# Fitting a nanobody to a LytTR family regulator

The starting design is a 120-residue nanobody that the modelling cannot place reliably on its target, a LytTR family transcriptional regulator from Butyrivibrio sp. (possibly just one domain of it). All structures and binding effects here are computed, and none were measured.

Target: MITFPFVGGERGIEPENIIYVQTDRRLNVFHVSEGEKEVQYRLYKKLDEIEGTLLPYGFVRCHRSYLINLRYVAKVSNYLLTLKTGEAFTIPRARYKWVKEQYVSWKNVDDTHSVLSGEWSGFE

Starting nanobody: EVQLVESGGGLVQPGGSLRLSCTTSTSLSSSRRDGWYRQAPGKQRELVASINSNGFKIYADSMKGRFTISRDNARNTVFLEMNNLTTEDTAVYYCNALIRVGIDIFEQYWGQGTQVTVSS

Folding the sequences together gives this model.
Amino acid sequence: MITFPFVGGERGIEPENIIYVQTDRRLNVFHVSEGEKEVQYRLYKKLDEIEGTLLPYGFVRCHRSYLINLRYVAKVSNYLLTLKTGEAFTIPRARYKWVKEQYVSWKNVDDTHSVLSGEWSGFE
Amino acid sequence: EVQLVESGGGLVQPGGSLRLSCTTSTSLSSSRRDGWYRQAPGKQRELVASINSNGFKIYADSMKGRFTISRDNARNTVFLEMNNLTTEDTAVYYCNALIRVGIDIFEQYWGQGTQVTVSS
């Protein structure tokens, strides 16, 4: 559990429940899975600092505005990162090889841990 | 509250086709993401296909080229066209929707499931 000073109040979040973090102007929006809900929390902190905090928990900076939890990634292919939850993000050409290497490395380690709602993969 | 109503399941021969439908039974104006999941006996529930509010589609690799997800926004209905079915496609199919219920809150809703059985 990591405690963040979110707008509206301090809250502890399990890193495994953070799906991704997205920059929105001066704030970073945490997209968090909470049971049957996805809830957004906002934080006044640079994404570089957030990345440093979350890096040990299997996050990848696929874009200057996006920090993604590799646990939720279904596929990295054709400059696109696709989540098991149904979102997709374009990966800049300059970062694509590195992001794919991070995903492949994560997937080899994570094969010993079950994903929450089961295992799936795929992209059209 | 929001209800998802599935239809179109049943018994079909190998190589056959089915079209699943998922209709929201209450007046929903928007969904951020809709999808189909399936669960075979003794297996974990797995994503089959999803479609987001921008029309972007995701398919599991094993369904690629055989299944098509689509959405009719006017009727609040999401479809799964399933072609060239095999016995390995036998499962309960669940529709799922992620719907905005507050400014920063989205809630998942599940249908009751519809049985698809592929058997000769």

Numbering runs sequentially along each chain, without an antibody scheme. Every replacement is made in the nanobody, on the running best, which is the starting design until another improves on it.

## Design 1: Arg33→Lys

Q: Arg33 lies in CDR1, with no dependable target contacts. What does Arg33→Lys do?

A: It is expected to reduce affinity. The placement stays uncertain, but keeping the positive charge is apparently not enough.

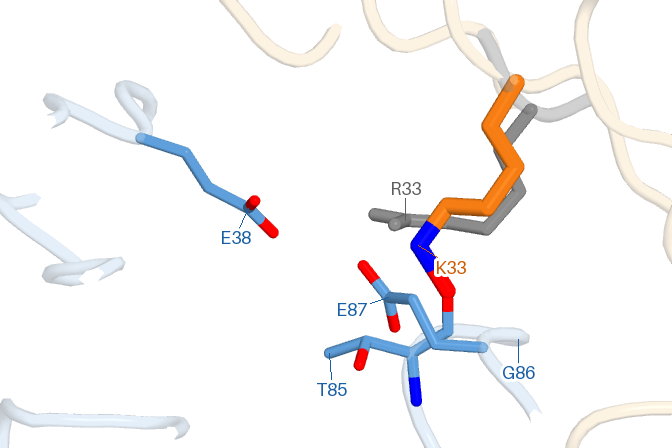
Arg33→Lys with target Glu38, Thr85 and Glu87, showing the old side chain in gray, the new in orange and the target in blue. Throughout, dashed lines are the polar contacts of just the one model drawn; the discussion ignores those that don't recur across predictions.

## Design 2: Ser50→Ile

Q: Ser50, in CDR2, has no established partner either. How does the bulkier Ser50→Ile fare?

A: Predicted affinity is about the same. The nanobody remains unsettled, and serine stays.

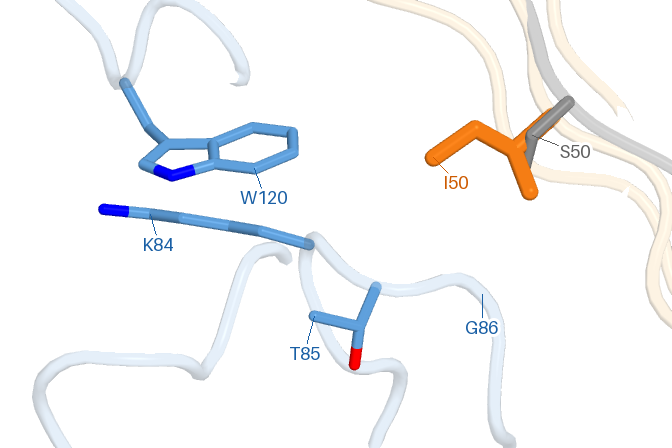
Ser50→Ile with target Lys84, Thr85, Gly86 and Trp120.

## Design 3: Ile105→Tyr

Q: What about Ile105→Tyr, at a CDR3 position whose contacts are unknown?

A: This is expected to be a weaker binder. No reliable arrangement emerges to explain why.

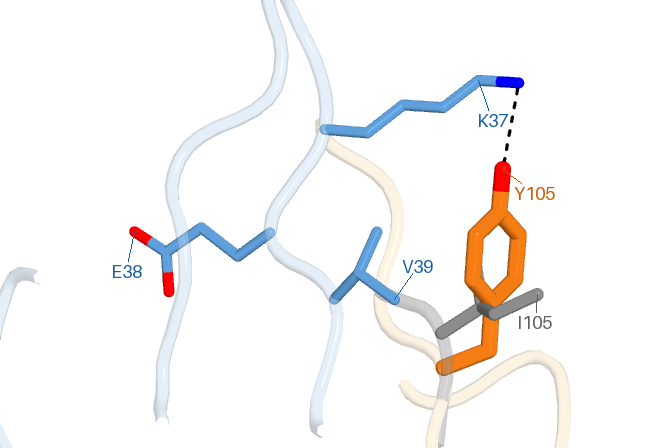
Ile105→Tyr with target Lys37, Glu38 and Val39.

## Design 4: Arg33→His

Q: With Arg33's partners still undefined, what does Arg33→His bring?

A: The modelled interface deteriorates, and the placement is still doubtful. Histidine, like lysine, lacks arginine's guanidinium group, which may matter here.

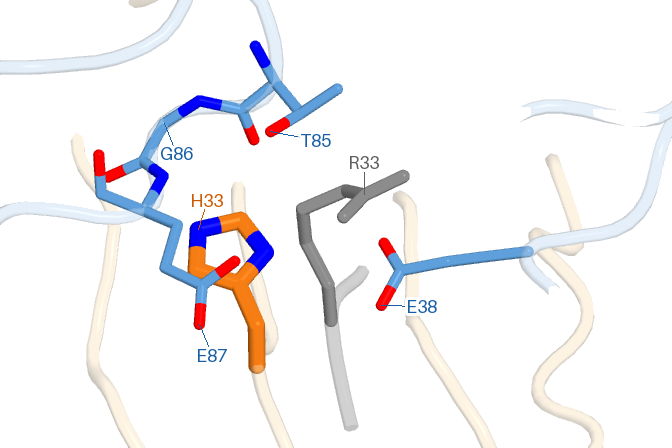
Arg33→His with target Glu38, Thr85 and Glu87.

## Design 5: Arg32→Ile/Leu98→Phe/Gln108→Thr

Q: Arg32 in CDR1 and Leu98 and Gln108 in CDR3 have no known contacts. How does Arg32→Ile/Leu98→Phe/Gln108→Thr compare?

A: The trio is expected to reduce affinity. There is no trustworthy complex to inspect, and no single replacement can be blamed.

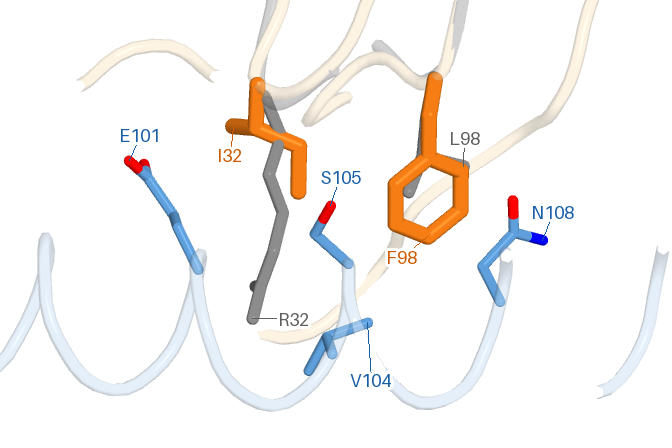
Arg32→Ile/Leu98→Phe with target Glu101, Val104, Ser105 and Asn108, the old binder overlaid on the new pose.

## Design 6: Asn52→Ser

Q: Asn52 is a CDR2 residue with no assigned partner. What follows from Asn52→Ser?

A: Expected affinity is essentially unchanged. The smaller polar side chain leaves the placement unresolved and is not kept.

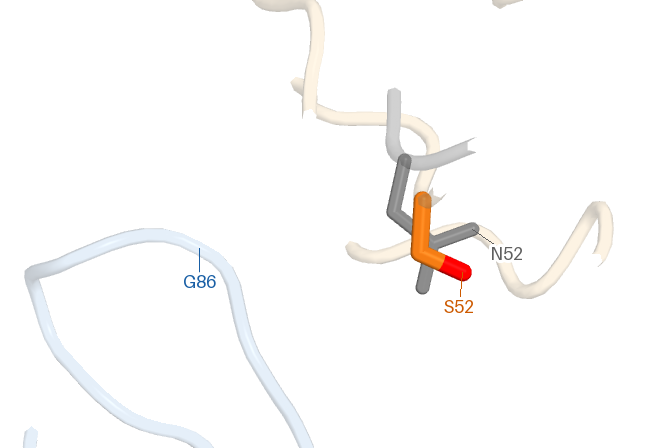
Asn52→Ser with target Gly86.

## Design 7: Phe56→Asp

Q: Phe56, also in CDR2, has no dependable contacts. What happens when Phe56→Asp trades its ring for a charge?

A: The modelled interface improves, and this becomes the running best. The nanobody now has a defined placement, with CDR3 running along the target's strand around Glu38 and Gln40. Asp56 itself makes no lasting contact, so the contacts do not explain the gain.

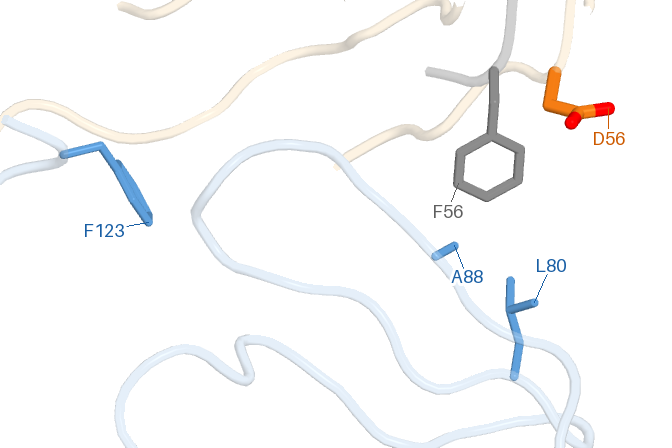
Phe56→Asp with target Leu80, Ala88 and Phe123.

## Design 8: Arg32→Lys/Phe106→Tyr/Glu107→Tyr

Q: Arg32 hydrogen-bonds to target Tyr20 and forms a salt bridge with Glu87. In CDR3, Phe106 pairs backbones with target Glu38 and rests on Gln40, while Glu107 touches target Lys37. What does Arg32→Lys/Phe106→Tyr/Glu107→Tyr do?

A: It is expected to be a weaker binder. Lys32 switches to target His31 and Glu38, the tyrosines repeat the old contacts, and the nanobody's Ser50 no longer presses against target Gly86. Which replacement costs most is unclear.

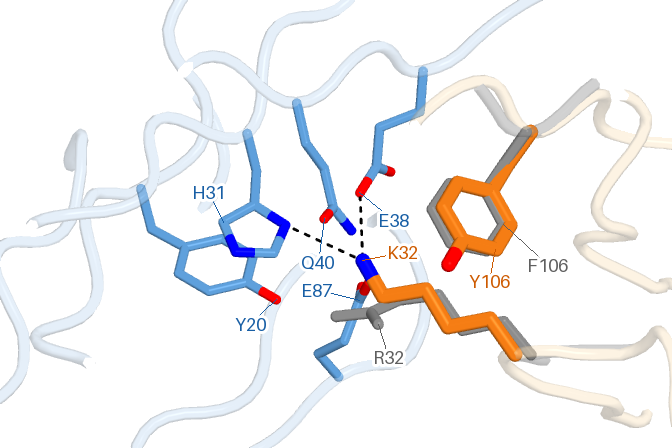
Arg32→Lys/Phe106→Tyr with target Tyr20, His31, Glu38, Gln40 and Glu87.

## Design 9: Ser50→Asp

Q: Ser50 sits against target Gly86 and hydrogen-bonds to its backbone. What is the effect of Ser50→Asp?

A: It is expected to reduce affinity sharply, and the defined placement is lost. Aspartate probably brings an unwelcome negative charge close to the target's backbone and Glu87.

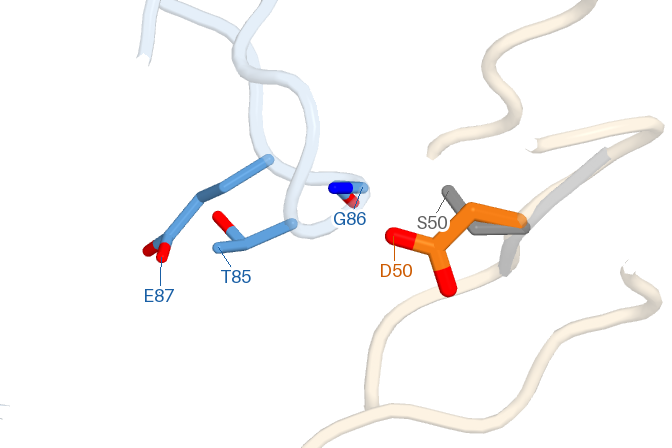
Ser50→Asp with target Thr85, Gly86 and Glu87, the variant overlaid on the earlier pose.

## Design 10: Arg33→Met

Q: Arg33 now forms salt bridges with target Glu38 and Glu87, hydrogen-bonds to Thr85's backbone and lies against Thr85 and Gly86. How does Arg33→Met fare?

A: The modelled interface deteriorates. Met33 holds no steady contact, and the nanobody's Arg32, Ser50 and Ile58 also lose contacts, though its Tyr37 gains a hydrogen bond to target Gly86. With lysine and histidine also falling short, this acidic patch seems to favor arginine's charge and broad hydrogen bonding together.

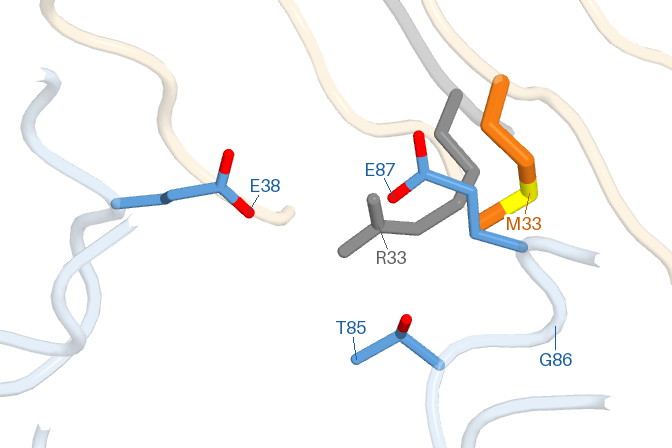
Arg33→Met with target Glu38, Thr85, Gly86 and Glu87.

## Design 11: Asp104→Tyr

Q: In CDR3, Asp104 touches target Gln40, pairs backbones with it and forms a salt bridge with Arg42. What comes of Asp104→Tyr?

A: The replacement is expected to enhance affinity and joins the running best. Tyr104 keeps the backbone bond and lies against both Gln40 and Arg42. A broad ring covering these long side chains may be worth more than the salt bridge.

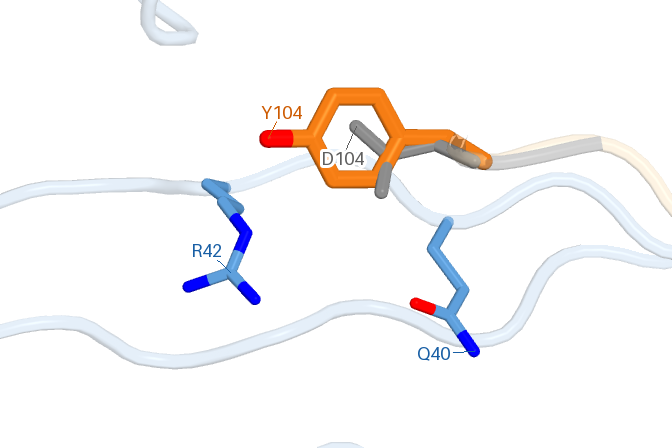
Asp104→Tyr with target Gln40 and Arg42.

## Design 12: Tyr104→Asp/Ile105→Val/Glu107→Tyr

Q: Tyr104 covers target Gln40 and Arg42, Ile105 nestles against Lys37 and Val39, and Glu107 touches Lys37. What does Tyr104→Asp/Ile105→Val/Glu107→Tyr do?

A: This is expected to be a much weaker binder, and it has no reliable placement. Undoing Tyr104 plausibly contributes, but the three effects cannot be separated.

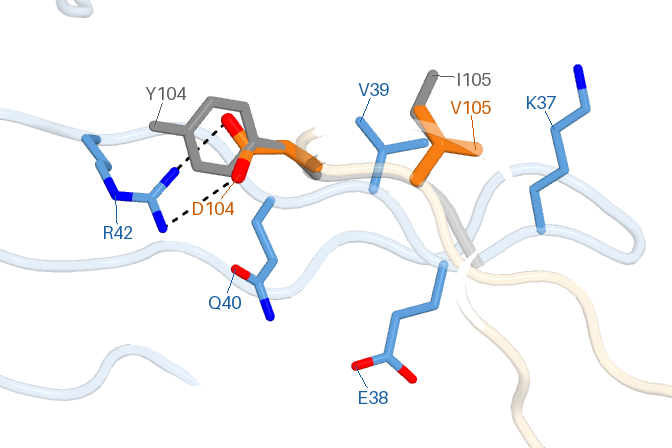
Tyr104→Asp/Ile105→Val with target Lys37, Glu38, Val39, Gln40 and Arg42.

## Design 13: Gln108→Arg

Q: Gln108 meets the target only through a backbone hydrogen bond with Glu36. What changes with Gln108→Arg?

A: The modelled interface improves, giving a new running best. Arg108 keeps that bond, adds a salt bridge with target Glu38 and leans on Phe123. A long, positive side chain seems well suited to this acidic neighborhood.

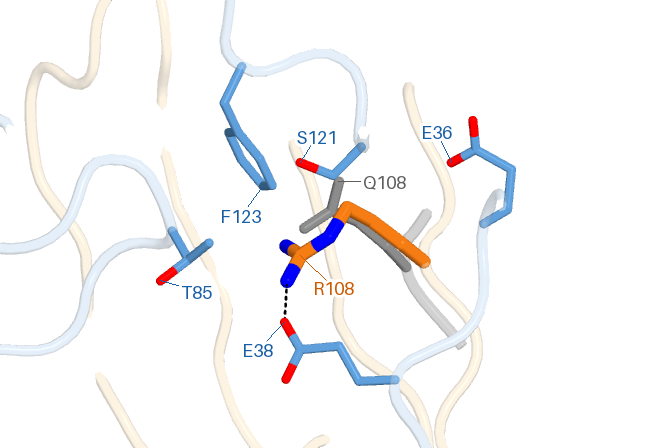
Gln108→Arg with target Glu36, Glu38 and Phe123.

## Design 14: Phe106→Asn

Q: Phe106 pairs backbones with target Glu38 and rests on Gln40. How does Phe106→Asn compare?

A: Predicted affinity holds about level, so phenylalanine stays. Asn106 keeps the backbone bond but leaves Gln40. Elsewhere, Glu107 gains contact with target Glu36, and Arg32 loses its salt bridge with target Glu87. In this setting the ring appears dispensable.

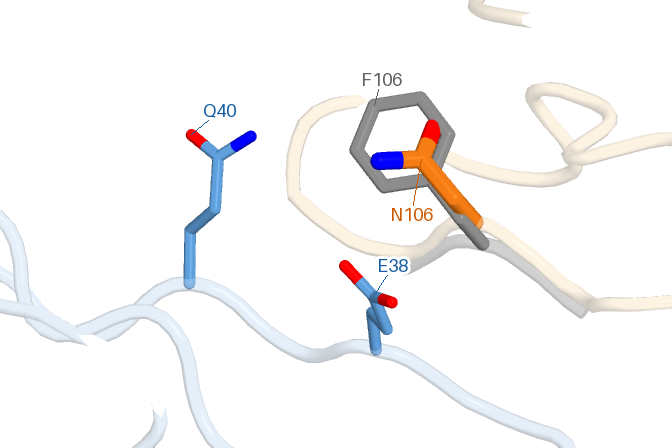
Phe106→Asn with target Glu38 and Gln40.

## Design 15: Tyr104→Gln

Q: Tyr104 covers target Gln40 and Arg42, with hydrogen bonds to both. What does Tyr104→Gln bring?

A: It is expected to reduce affinity greatly. Gln104 retains only the backbone bond to Gln40. The nanobody's Arg33 also loses both salt bridges and shifts its hydrogen bond from target Thr85 to Gly86. Since aspartate also trails tyrosine, the ring is probably what counts.

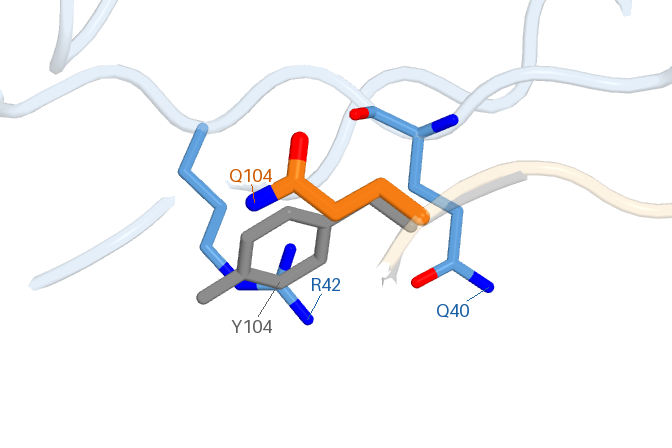
Tyr104→Gln with target Gln40 and Arg42.

## Design 16: Arg32→Lys/Leu98→Arg/Glu107→Gln

Q: Arg32 engages target Tyr20 and Glu87, Leu98 lies against target Glu38, and Glu107 touches target Lys37. What is the result of Arg32→Lys/Leu98→Arg/Glu107→Gln?

A: This is expected to be a stronger binder, and all three replacements carry forward. Lys32 forms a salt bridge with target Glu38, Arg98 hydrogen-bonds to target Thr85's backbone, and Gln107 touches target Glu36 and Lys37, bonding to the former's backbone. The framework gains contacts with target Phe123 and Ser77, while Arg33 gives up its salt bridges and moves its hydrogen bond to target Gly86.

Added positive charge may suit this acidic surface, but no replacement earns individual credit. Lys32 also appeared in design 8, which fared worse.

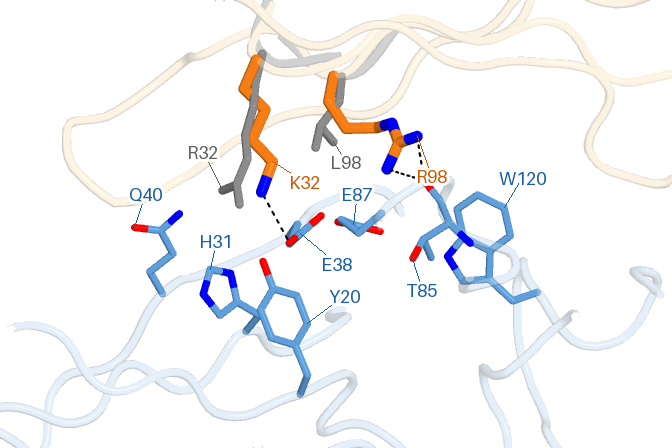
Arg32→Lys/Leu98→Arg with target Tyr20, Glu38, Thr85 and Glu87.

## Design 17: Phe106→Asn

Q: Phe106's only steady contact is now its backbone bond with target Glu38. What does Phe106→Asn do in this setting?

A: The modelled interface deteriorates severely, and the placement becomes uncertain. The contacts do not explain the contrast with design 14. Perhaps the ring helps support CDR3 among its new neighbors.

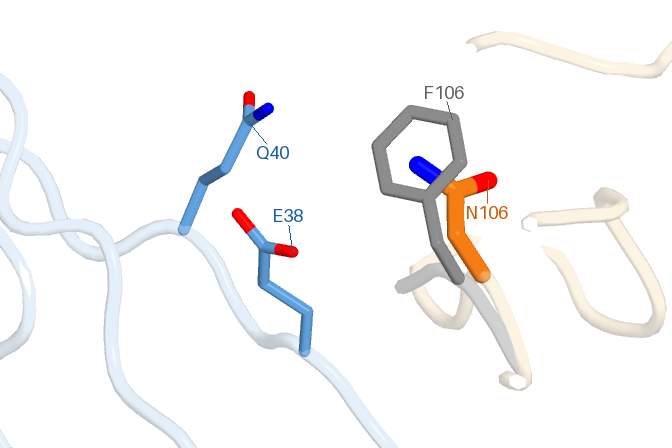
Phe106→Asn with target Glu38 and Gln40, the variant overlaid on the earlier pose.

## Design 18: Arg108→Asn

Q: Arg108 now hydrogen-bonds to target Ser33 and the backbones of Gly35, Glu36 and Lys37, forms a salt bridge with Glu119 and lies against Trp120. How does Arg108→Asn fare?

A: A large drop in affinity is expected, and the nanobody no longer settles in one place. Asparagine, like the original glutamine, probably lacks the reach and charge to sustain this network.

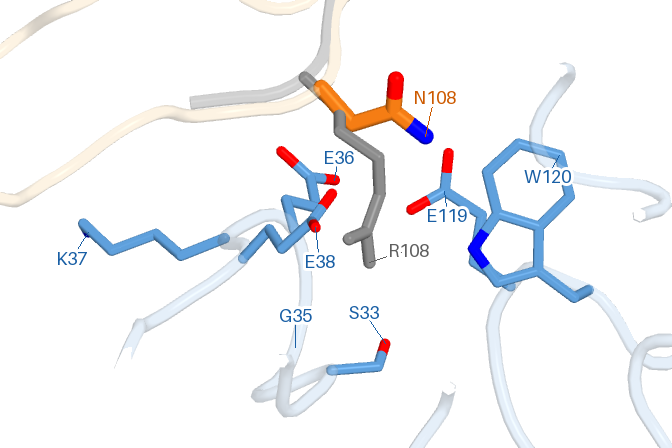
Arg108→Asn with target Ser33, Glu36, Glu119 and Trp120, the variant overlaid on the earlier pose.

## The overall best

Design 16 is the best, carrying Arg32→Lys/Phe56→Asp/Leu98→Arg/Asp104→Tyr/Glu107→Gln/Gln108→Arg. It is expected to be a far stronger binder than the start, and its interface is modelled with confidence.

Final nanobody: EVQLVESGGGLVQPGGSLRLSCTTSTSLSSSKRDGWYRQAPGKQRELVASINSNGDKIYADSMKGRFTISRDNARNTVFLEMNNLTTEDTAVYYCNARIRVGIYIFQRYWGQGTQVTVSS

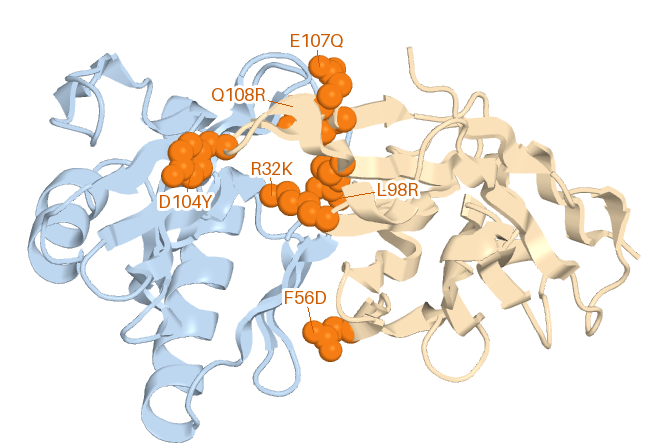
The final complex, with the target in pale blue, the nanobody in pale orange and the changed side chains as orange spheres.

## What this target wants

The predictions favor a CDR3 that runs alongside the target, with nanobody positions 104, 106 and 108 pairing backbones with target Gln40, Glu38 and Glu36. Position 104 does best with an aromatic ring over target Gln40 and Arg42, and 108 with arginine's reach and charge. Ile105 against target Lys37 and Val39 is worth keeping, as is Phe106, whose importance depends on the surrounding sequence.

Around target Glu38 and the Thr85 to Glu87 stretch, the predictions favor arginine at nanobody position 33 and a small, uncharged serine at 50. Lys32, Arg98 and Gln107 are supported only as a set, and Asp56 helps without a steady contact. The framework also takes part: Tyr37, Gln44, Arg45 and Trp110 gather around target Phe123, and Asp61 forms a salt bridge with target Lys75.

The models argue against a negative charge at nanobody position 50, lysine, histidine or methionine at 33, and smaller polar side chains at 104 or 108. They also caution that a replacement tolerated in one design can be costly in the next.